# Recognition of a PqqD family protein by a nanobody

The target was a PqqD family protein from Ignavibacteria, possibly a single domain of it.

Target sequence: MNRLNKLAVNSEGFIFDPTTGDSYTVNPTGLFIINSLREGKEIDQIAEELSKEFEETPEEISSDISDFITHLNTYNIY

Its largely helical site combined hydrophobic residues (Ile33, Phe54, Ile61, Phe68), acidic ones (Glu53, Glu55, Glu56, Glu60, Asp64, Asp67), and a strand running from Tyr24 toward Asn27 and Thr29. The binder, a nanobody, met it with all three CDR loops.

Starting binder: QVQLQESGGGLVQAGGSLRLSCAASGNTILNLGEGWYRQAPGKEREFVAAIRISGRTKYADSVKGRFTISRDNAKNTVYLQMNSLKPEDTAVYYCASDFRRYWGQGTQVTVSS

A model of the two together, with the target as the first chain:
């Protein structure tokens, strides 16, 4: 997760990668996931925290987090 | 704040097709929890279709095989292609983002017999 720690991330969900010069935006859940991963939390922990906010099971959210991470890998930021 | 802009609704004859669009505001966006819902008069809002950021899709049984959800990552826009429309599909269609945290204003789809 060294690449995640190098990102410039603000509270509005704007993400800048100073290595590539690329920028991205994420919705609030995406921002929460990125910040939680940067803090060293495991996927299952993140999913349980999000399940308290949404009417989704932790298992479904874990799958969404895994898909999100896979998507981040396509941009070489994870 | 994410803003959602819907388009593509209208009046169509049964058996016809419409394509709805939902554009999210801003630059390139990696959004989770995107999908389409609908609400007919006197009924509760019901799930229609969802797309995950990976591209995996999910459909309500009532629309499976007739509706297709897709995503254009370059435009950060989610589409709902509605084919073989029936009068029962008449409703206000809403796009949603962030696991139903954000909603568009809705677009009317009316299917005449």
């Amino acid at each position: 997760m060294n690449r995640l720690n190098k990102l410039a991330v603000n509270s509005e969900g704007f993400i800048f990668d100073p290595t590539t010069g690329d920028s991205y935006t994420v919705n609030p859940t995406g921002l929460f996931i990125i910040n939680s991963l940067r803090e060293g939390k495991e996927i299952d922990q993140i999913a349980e925290e999000l399940s308290k906010e949404f009417e989704e099971t932790p298992e479904e959210i874990s799958s969404d987090i895994s898909d999100f991470i896979t998507h981040l890998n396509t941009y070489n930021i994870y | 704040q994410v803003q959602l802009q819907e388009s593509g609704g209208g009046l169509v004859q049964a058996g016809g097709s419409l394509r709805l669009s939902c554009a999210a505001s801003g630059n390139t966006i990696l959004n989770l929890g995107e999908g389409w819902y609908r609400q007919a008069p006197g009924k509760e809002r019901e799930f229609v279709a969802a797309i995950r950021i990976s591209g995996r899709t999910k459909y309500a049984d009532s629309v499976k095989g007739r509706f297709t959800i897709s995503r254009d990552n370059a435009k950060n826009t989610v589409y709902l292609q509605m084919n073989s429309l029936k009068p029962e599909d008449t409703a206000v269609y809403y796009c949603a983002s962030d696991f139903r945290r954000y909603w568009g204003q809705g677009t009317q789809v009316t299917v005449s017999s």

Residues are numbered sequentially along each chain, without an antibody scheme, and every change is in the binder. All structures and outcomes came from computational prediction, and none was confirmed by experiment.

## 1. R52K/I53T/S97T

In CDR2, Arg52 formed a salt bridge with target Asp64, and Ile53 lay against target Asp67, Phe68 and His71. Ser97 in CDR3 grazed target Asn27. The variant was a poorer predicted binder than the start. It could not be placed reliably on the target, and no single change could be blamed.

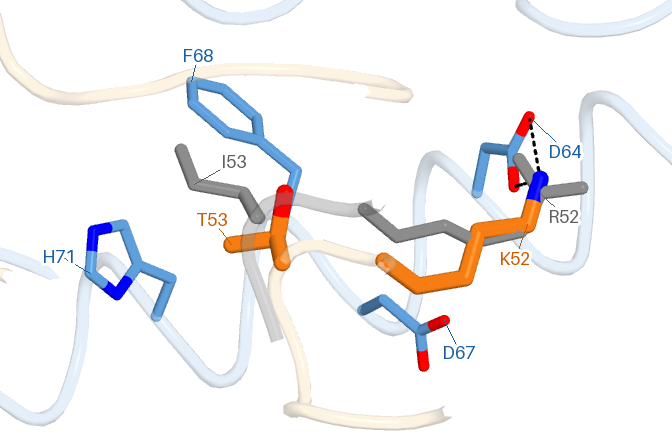
I53T and R52K near target Asp64, Asp67, Phe68 and His71, with old side chains gray, new ones orange and target residues blue. Only one of the repeated predictions is pictured each time, with dashes for its possible hydrogen bonds; the text follows the consensus of the predictions, so the two can differ.

## 2. S54G

Ser54 in CDR2 rested against target Asp67. With glycine there, the modelled interface improved, and the variant became the running best. Gly54 only brushed Asp67, while binder Asp98 gained packing against target Thr29. Losing the side chain may have let the loop settle more comfortably against the helix.

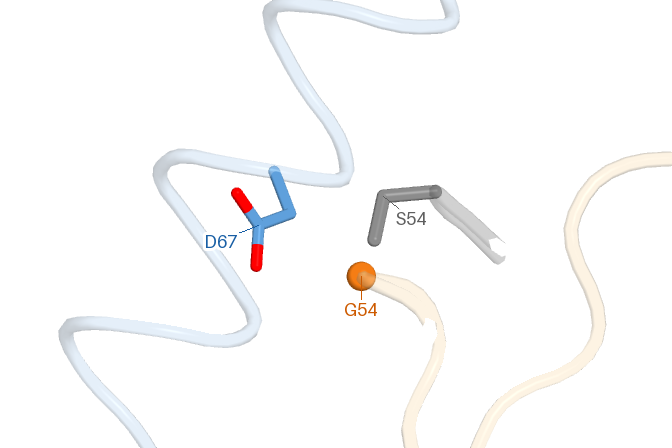
S54G beside target Asp67.

## 3. F99I

Phe99 in CDR3 touched target Thr29, Phe54 and Glu56. Isoleucine came out behind in the prediction. It reached only Phe54, and binder Leu32 and Asp98 lost hydrogen bonds involving backbone atoms, although Lys58 gained salt bridges. A short, branched side chain probably covered this surface less well than a flat ring.

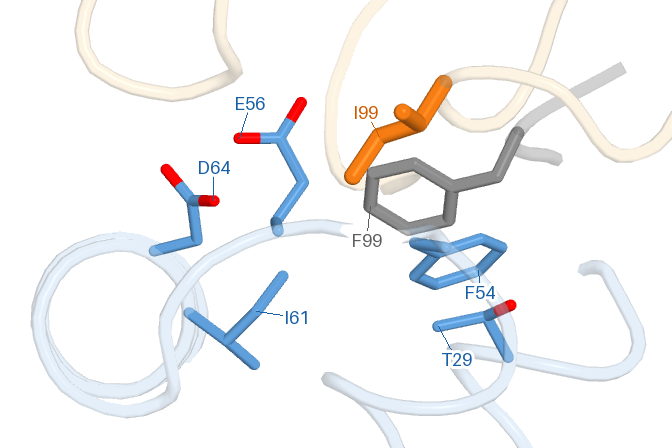
F99I with target Thr29, Phe54, Glu56, Ile61 and Asp64.

## 4. L32I/I53H/G54Y

Leu32 in CDR1 contacted target Thr29, Ile33 and Phe68, and its backbone bonded to Asn27. Ile53 lay on target Asp64, Asp67 and Phe68, and Gly54 skimmed Asp67. Together the changes were expected to hurt. Ile32 traded Ile33 for Asp64, His53 touched only His71, and Tyr54 reached Thr70, His71 and Thr74. CDR2 appeared to have shifted along the helix, through no clearly identifiable single change.

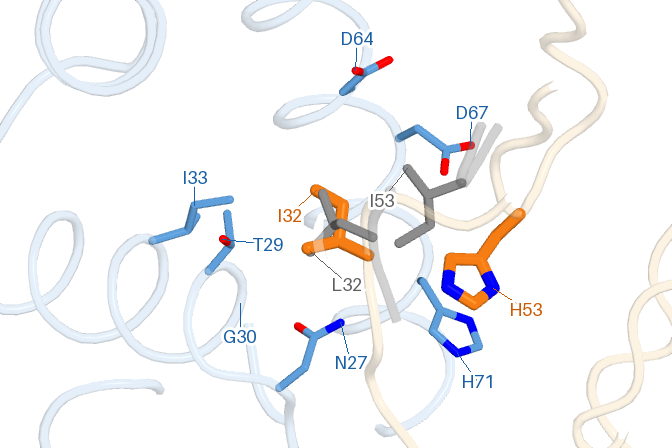
L32I and I53H with target Asn27, Thr29, Gly30, Ile33, Asp64, Asp67 and His71.

## 5. L32E

Leu32 again sat against target Thr29, Ile33 and Phe68. The glutamate variant was far inferior by the score, and no dependable binding geometry emerged. Burying a carboxylate among hydrophobic residues, close to target Asp64, was probably costly.

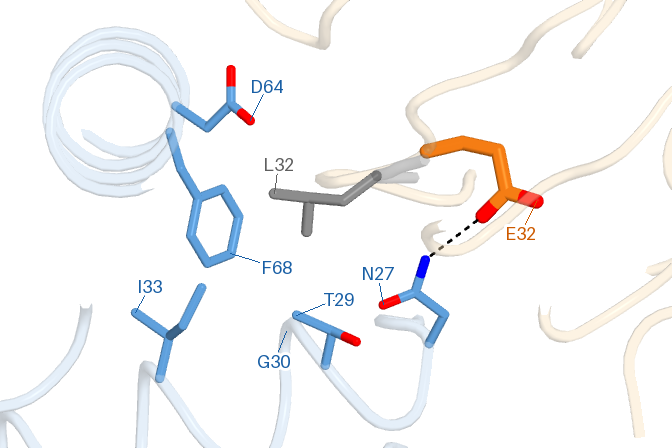
L32E near target Asn27, Thr29, Gly30, Ile33, Asp64 and Phe68.

## 6. T28I/G33S/F99Y

In CDR1, Thr28 scarcely met target Thr25, and Gly33 had no persistent partner. Phe99 touched target Thr29, Phe54 and Glu56. This variant was a much better predicted binder and became the running best, adding its changes to S54G.

Ile28 lay along target Thr25, Val26 and Asn27, while Ser33 made no lasting contact. Tyr99 packed against target Phe54, Glu56 and Ile61 and hydrogen-bonded to Asp64. Binder Lys58 gained salt bridges to target Glu56 and Glu60, as did Arg100 to Glu55. Broader packing and charge pairing plausibly contributed, but the credit could not be divided among the changes.

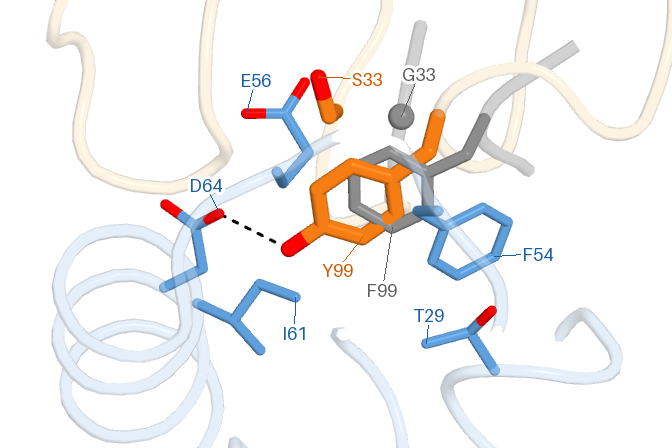
F99Y and G33S with target Thr29, Phe54, Glu56, Ile61 and Asp64.

## 7. G54F

Gly54 made glancing contact with target Asp67 and His71. With phenylalanine, the modelled interface deteriorated sharply. The ring packed against Asp67, Thr70 and His71, but binder Ile28 left the target strand. Bulk here probably displaced the nanobody, consistent with the earlier preference for glycine over serine.

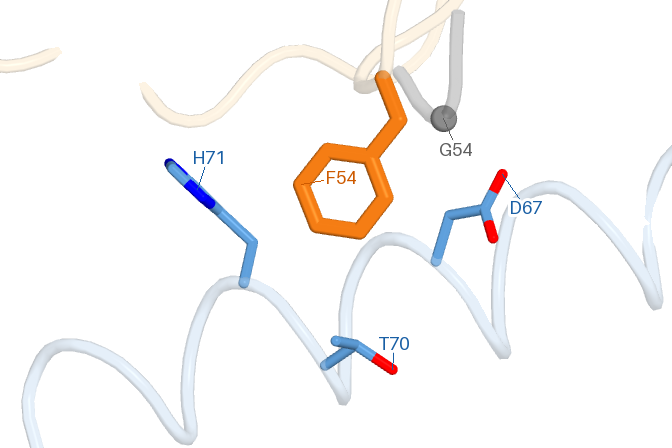
G54F with target Asp67, Thr70 and His71.

## 8. I28P/K58D/Y99G

Ile28 lined the target strand, Lys58 in CDR2 paired with target Glu56 and Glu60, and Tyr99 spanned target Phe54, Glu56, Ile61 and Asp64. The variant fell far behind in the prediction and had no trustworthy pose. Charge reversal facing the glutamates and removal of the ring were both plausible causes.

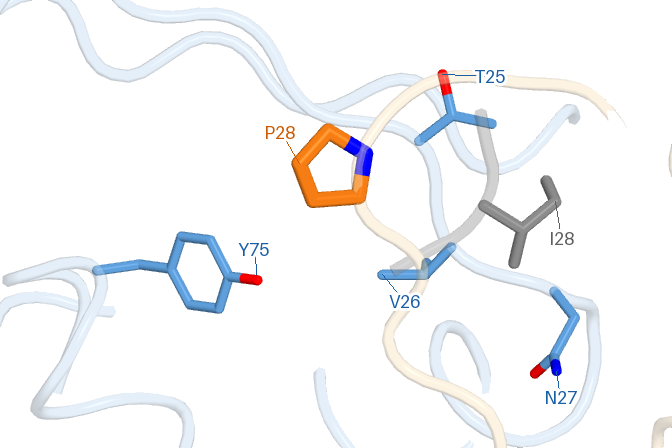
I28P, with the variant laid onto the earlier design's pose, near target Thr25, Val26, Asn27 and Tyr75.

## 9. I29L/D98E/R101F

Ile29 in CDR1 touched target Tyr24, Val26 and Tyr75 and shared a backbone hydrogen bond with Thr25. In CDR3, Asp98 bonded to target Thr29 and its backbone, while Arg101 engaged target Pro28, Thr29, Phe54 and Glu53. The combination was expected to hurt greatly. Leu29 lost Tyr24, Glu98 bonded to Asn27 instead of Thr29, and Phe101 retained only Phe54. The vanished polar contacts may have mattered, though their effects were not separated.

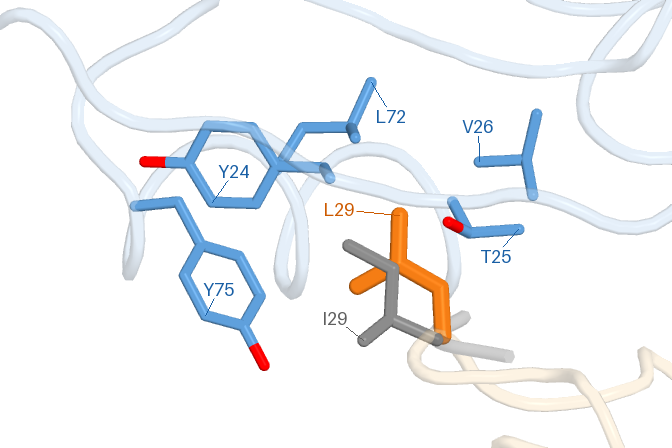
I29L with target Tyr24, Thr25, Val26, Leu72 and Tyr75.

## 10. K58H/D98L/R100K

Lys58 paired with target Glu56 and Glu60, Asp98 bonded to target Thr29, and Arg100 in CDR3 paired with target Glu55. The result was a far poorer predicted binder, without a credible placement. Histidine is mostly uncharged, and leucine's side chain cannot accept hydrogen bonds, so either could have contributed.

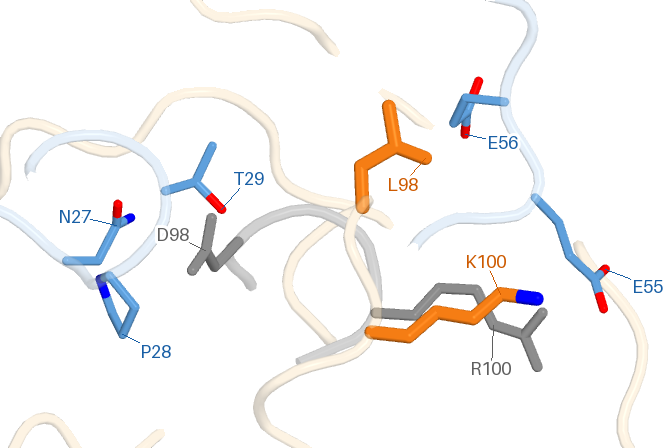
D98L and R100K, with the variant laid onto the earlier design's pose, near target Asn27, Pro28, Thr29, Glu55 and Glu56.

## 11. I53V/Y99G/R100G

Ile53 covered target Asp64, Asp67, Phe68 and His71. Tyr99 lay on target Phe54, Glu56 and Ile61, and Arg100 paired with target Glu55. The modelled interface deteriorated severely. Val53 kept only Asp64, and neither glycine held a contact. Trimming CDR2 and CDR3 together probably removed too much contact surface.

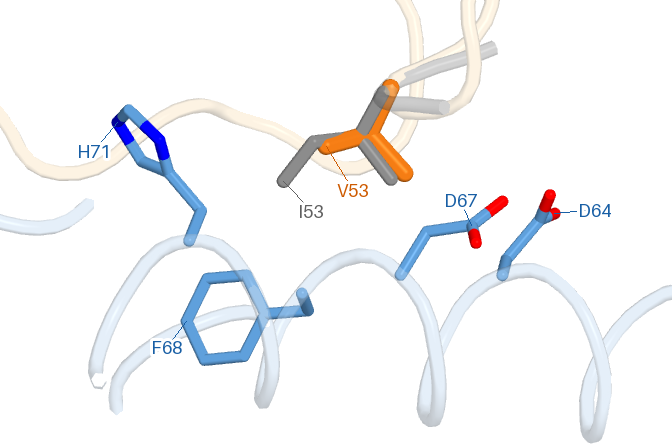
I53V with target Asp64, Asp67, Phe68 and His71.

## 12. I28P

Ile28 ran along target Thr25, Val26 and Asn27. Proline was about level by the score, and isoleucine stayed. Pro28 of the binder touched only Val26, so the wider packing seemed dispensable. The result also pointed toward K58D, Y99G or both as the trouble in variant 8.

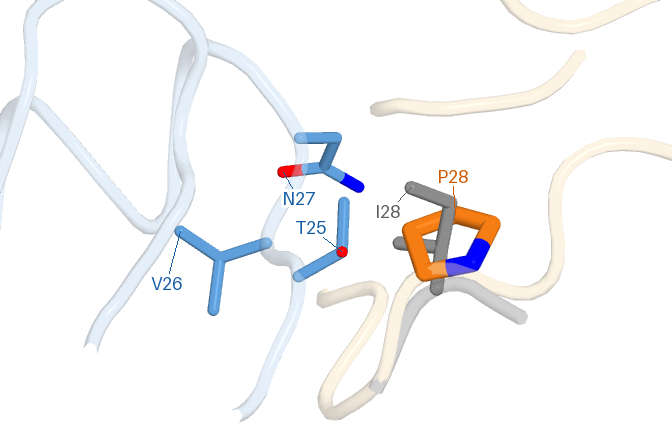
I28P with target Thr25, Val26 and Asn27.

## 13. L30G

Leu30 in CDR1 packed against target Phe68, His71, Leu72 and Tyr75. Glycine came out ahead in the prediction and was carried into the running best. It merely grazed Phe68 and His71, while binder Leu32 gained target Ile65 and binder Asn31 lost a hydrogen bond to target Asn27. The contacts did not fully explain the gain, though a more flexible loop may have seated Leu32 more deeply.

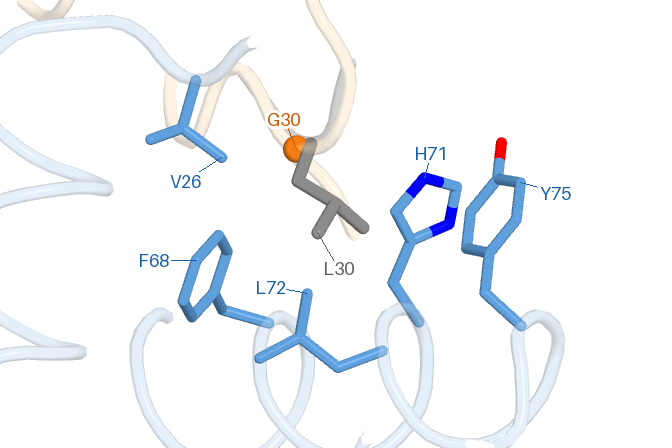
L30G with target Val26, Phe68, His71, Leu72 and Tyr75.

## 14. Y99F

Tyr99 packed against target Phe54, Glu56, Ile61 and Asp64, also hydrogen-bonding to Asp64. The modelled interface was essentially as good with phenylalanine, and tyrosine was retained. Phe99 kept all these partners except Asp64. The ring therefore seemed to matter more than the hydroxyl, which was unlikely to explain the large gain in variant 6.

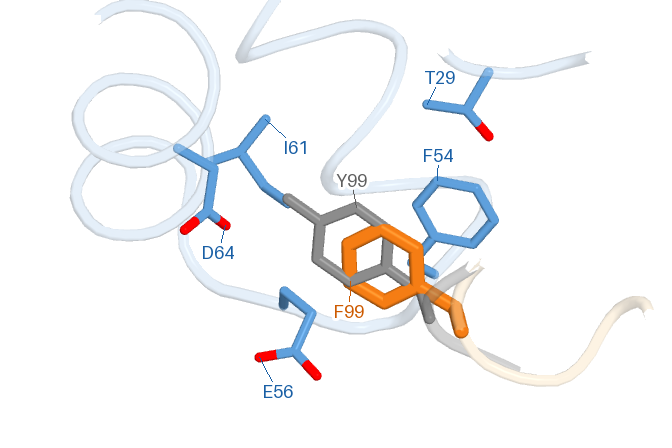
Y99F with target Thr29, Phe54, Glu56, Ile61 and Asp64.

## 15. Y99R

The same tyrosine lay between hydrophobic and acidic target residues. Arginine made a much poorer predicted binder. It touched target Phe54 and formed a salt bridge with Glu56, but lost Ile61 and Asp64. Charge pairing apparently could not replace aromatic packing, even amid so many acids.

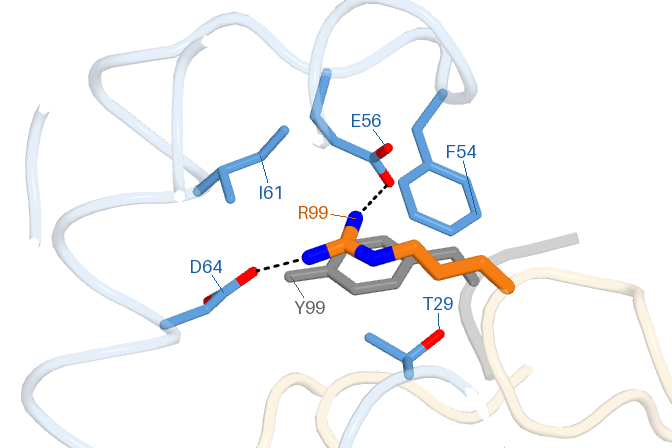
Y99R with target Thr29, Phe54, Glu56, Ile61 and Asp64.

## 16. D98E

Asp98 rested on target Asn27 and hydrogen-bonded to Thr29 and its backbone. Lengthening it to glutamate was expected to hurt considerably. Glu98 bonded to Asn27 and Thr29 but lost the bond to the backbone, and binder Leu32 lost target Ile65. With the charge unchanged, the extra methylene probably spoiled a close geometric fit. This change alone might also have accounted for variant 9.

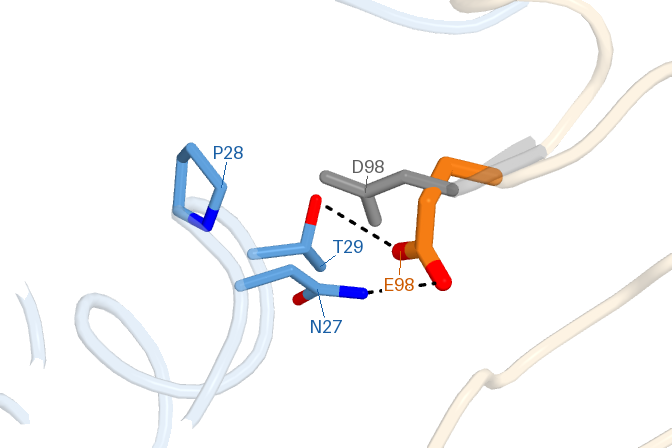
D98E with target Asn27, Pro28 and Thr29.

## 17. L32Q

Leu32 now nestled among target Thr29, Ile33, Asp64, Ile65 and Phe68. Glutamine was markedly inferior by the score. It touched only target Asn27, and binder Ile53 lost target His71. Since a neutral amide fared badly, as glutamate had, the pocket seemed to disfavor polarity even without charge.

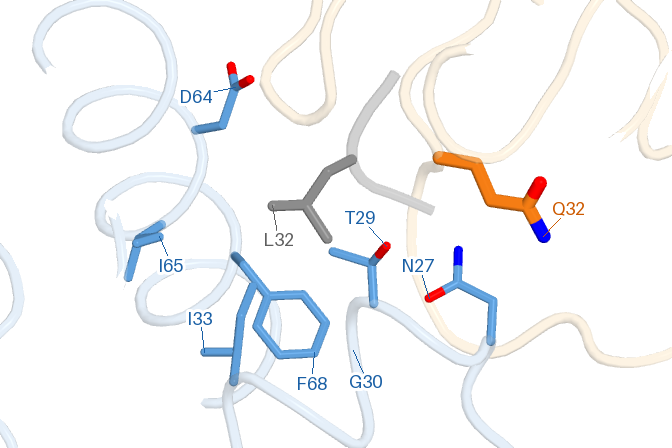
L32Q with target Asn27, Thr29, Gly30, Ile33, Asp64, Ile65 and Phe68.

## 18. I28V/L32Y/R56K

Ile28 lay on the target strand, Leu32 occupied its pocket, and Arg56 in CDR2 formed a salt bridge with target Asp64. The variant came out far behind in the prediction. Val28 hardly met the strand, and Lys56 had no stable partner. Tyr32 touched target Asn27, Thr29, Gly30, Ile33 and Phe68 but missed Asp64 and Ile65. An oversized ring or the lost salt bridge could have been responsible.

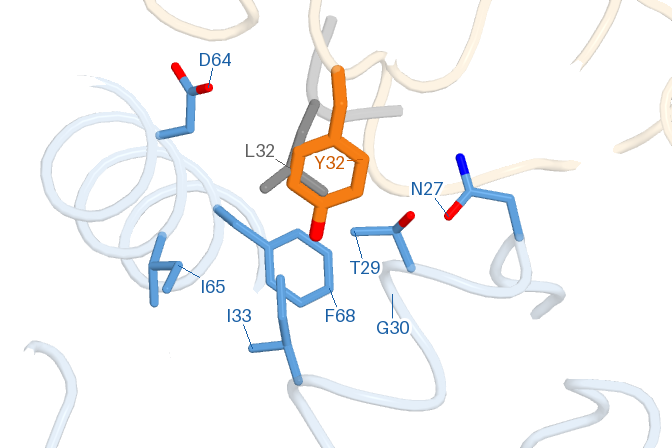
L32Y with target Asn27, Thr29, Gly30, Ile33, Asp64, Ile65 and Phe68.

## What the predictions favored

The best design overall was variant 13, carrying T28I/L30G/G33S/S54G/F99Y. It had a confidently modelled interface and was a far better predicted binder than the start.

Final binder: QVQLQESGGGLVQAGGSLRLSCAASGNIIGNLSEGWYRQAPGKEREFVAAIRIGGRTKYADSVKGRFTISRDNAKNTVYLQMNSLKPEDTAVYYCASDYRRYWGQGTQVTVSS

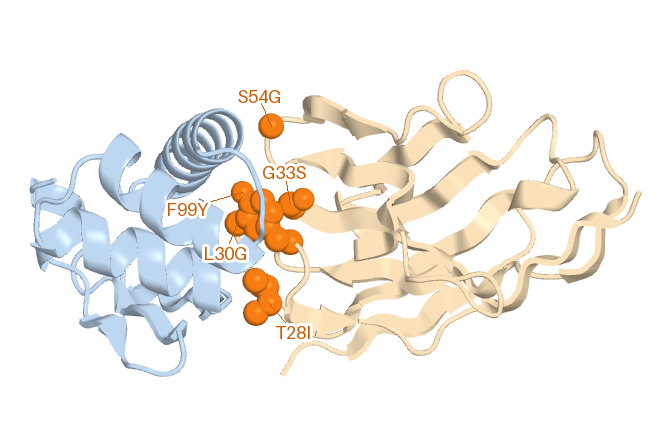
The whole final complex, with the target pale blue, the binder pale orange and side chains that differ from the start as orange spheres.

The predictions most clearly favored leucine at binder position 32, against target Ile33, Ile65 and Phe68; an aromatic ring at 99, over target Phe54 and Ile61; and a short aspartate at 98, bonding to target Thr29 and its backbone. Glycine was preferred at binder positions 30 and 54, while position 28 accepted isoleucine or proline.

In the model, binder Ile29 held the target strand and Ile53 the helix around Phe68. Binder Arg52, Arg56, Lys58, Arg100 and Arg101 paired with the target's acids. These residues were changed only in combinations, so the case for keeping each was less direct.

The predictions argued against polar side chains at binder position 32, bulk at 54, extra length at 98 and loss of the ring at 99. Additional contacts or salt bridges did not by themselves make a better predicted binder, and were best avoided where they disturbed this central fit.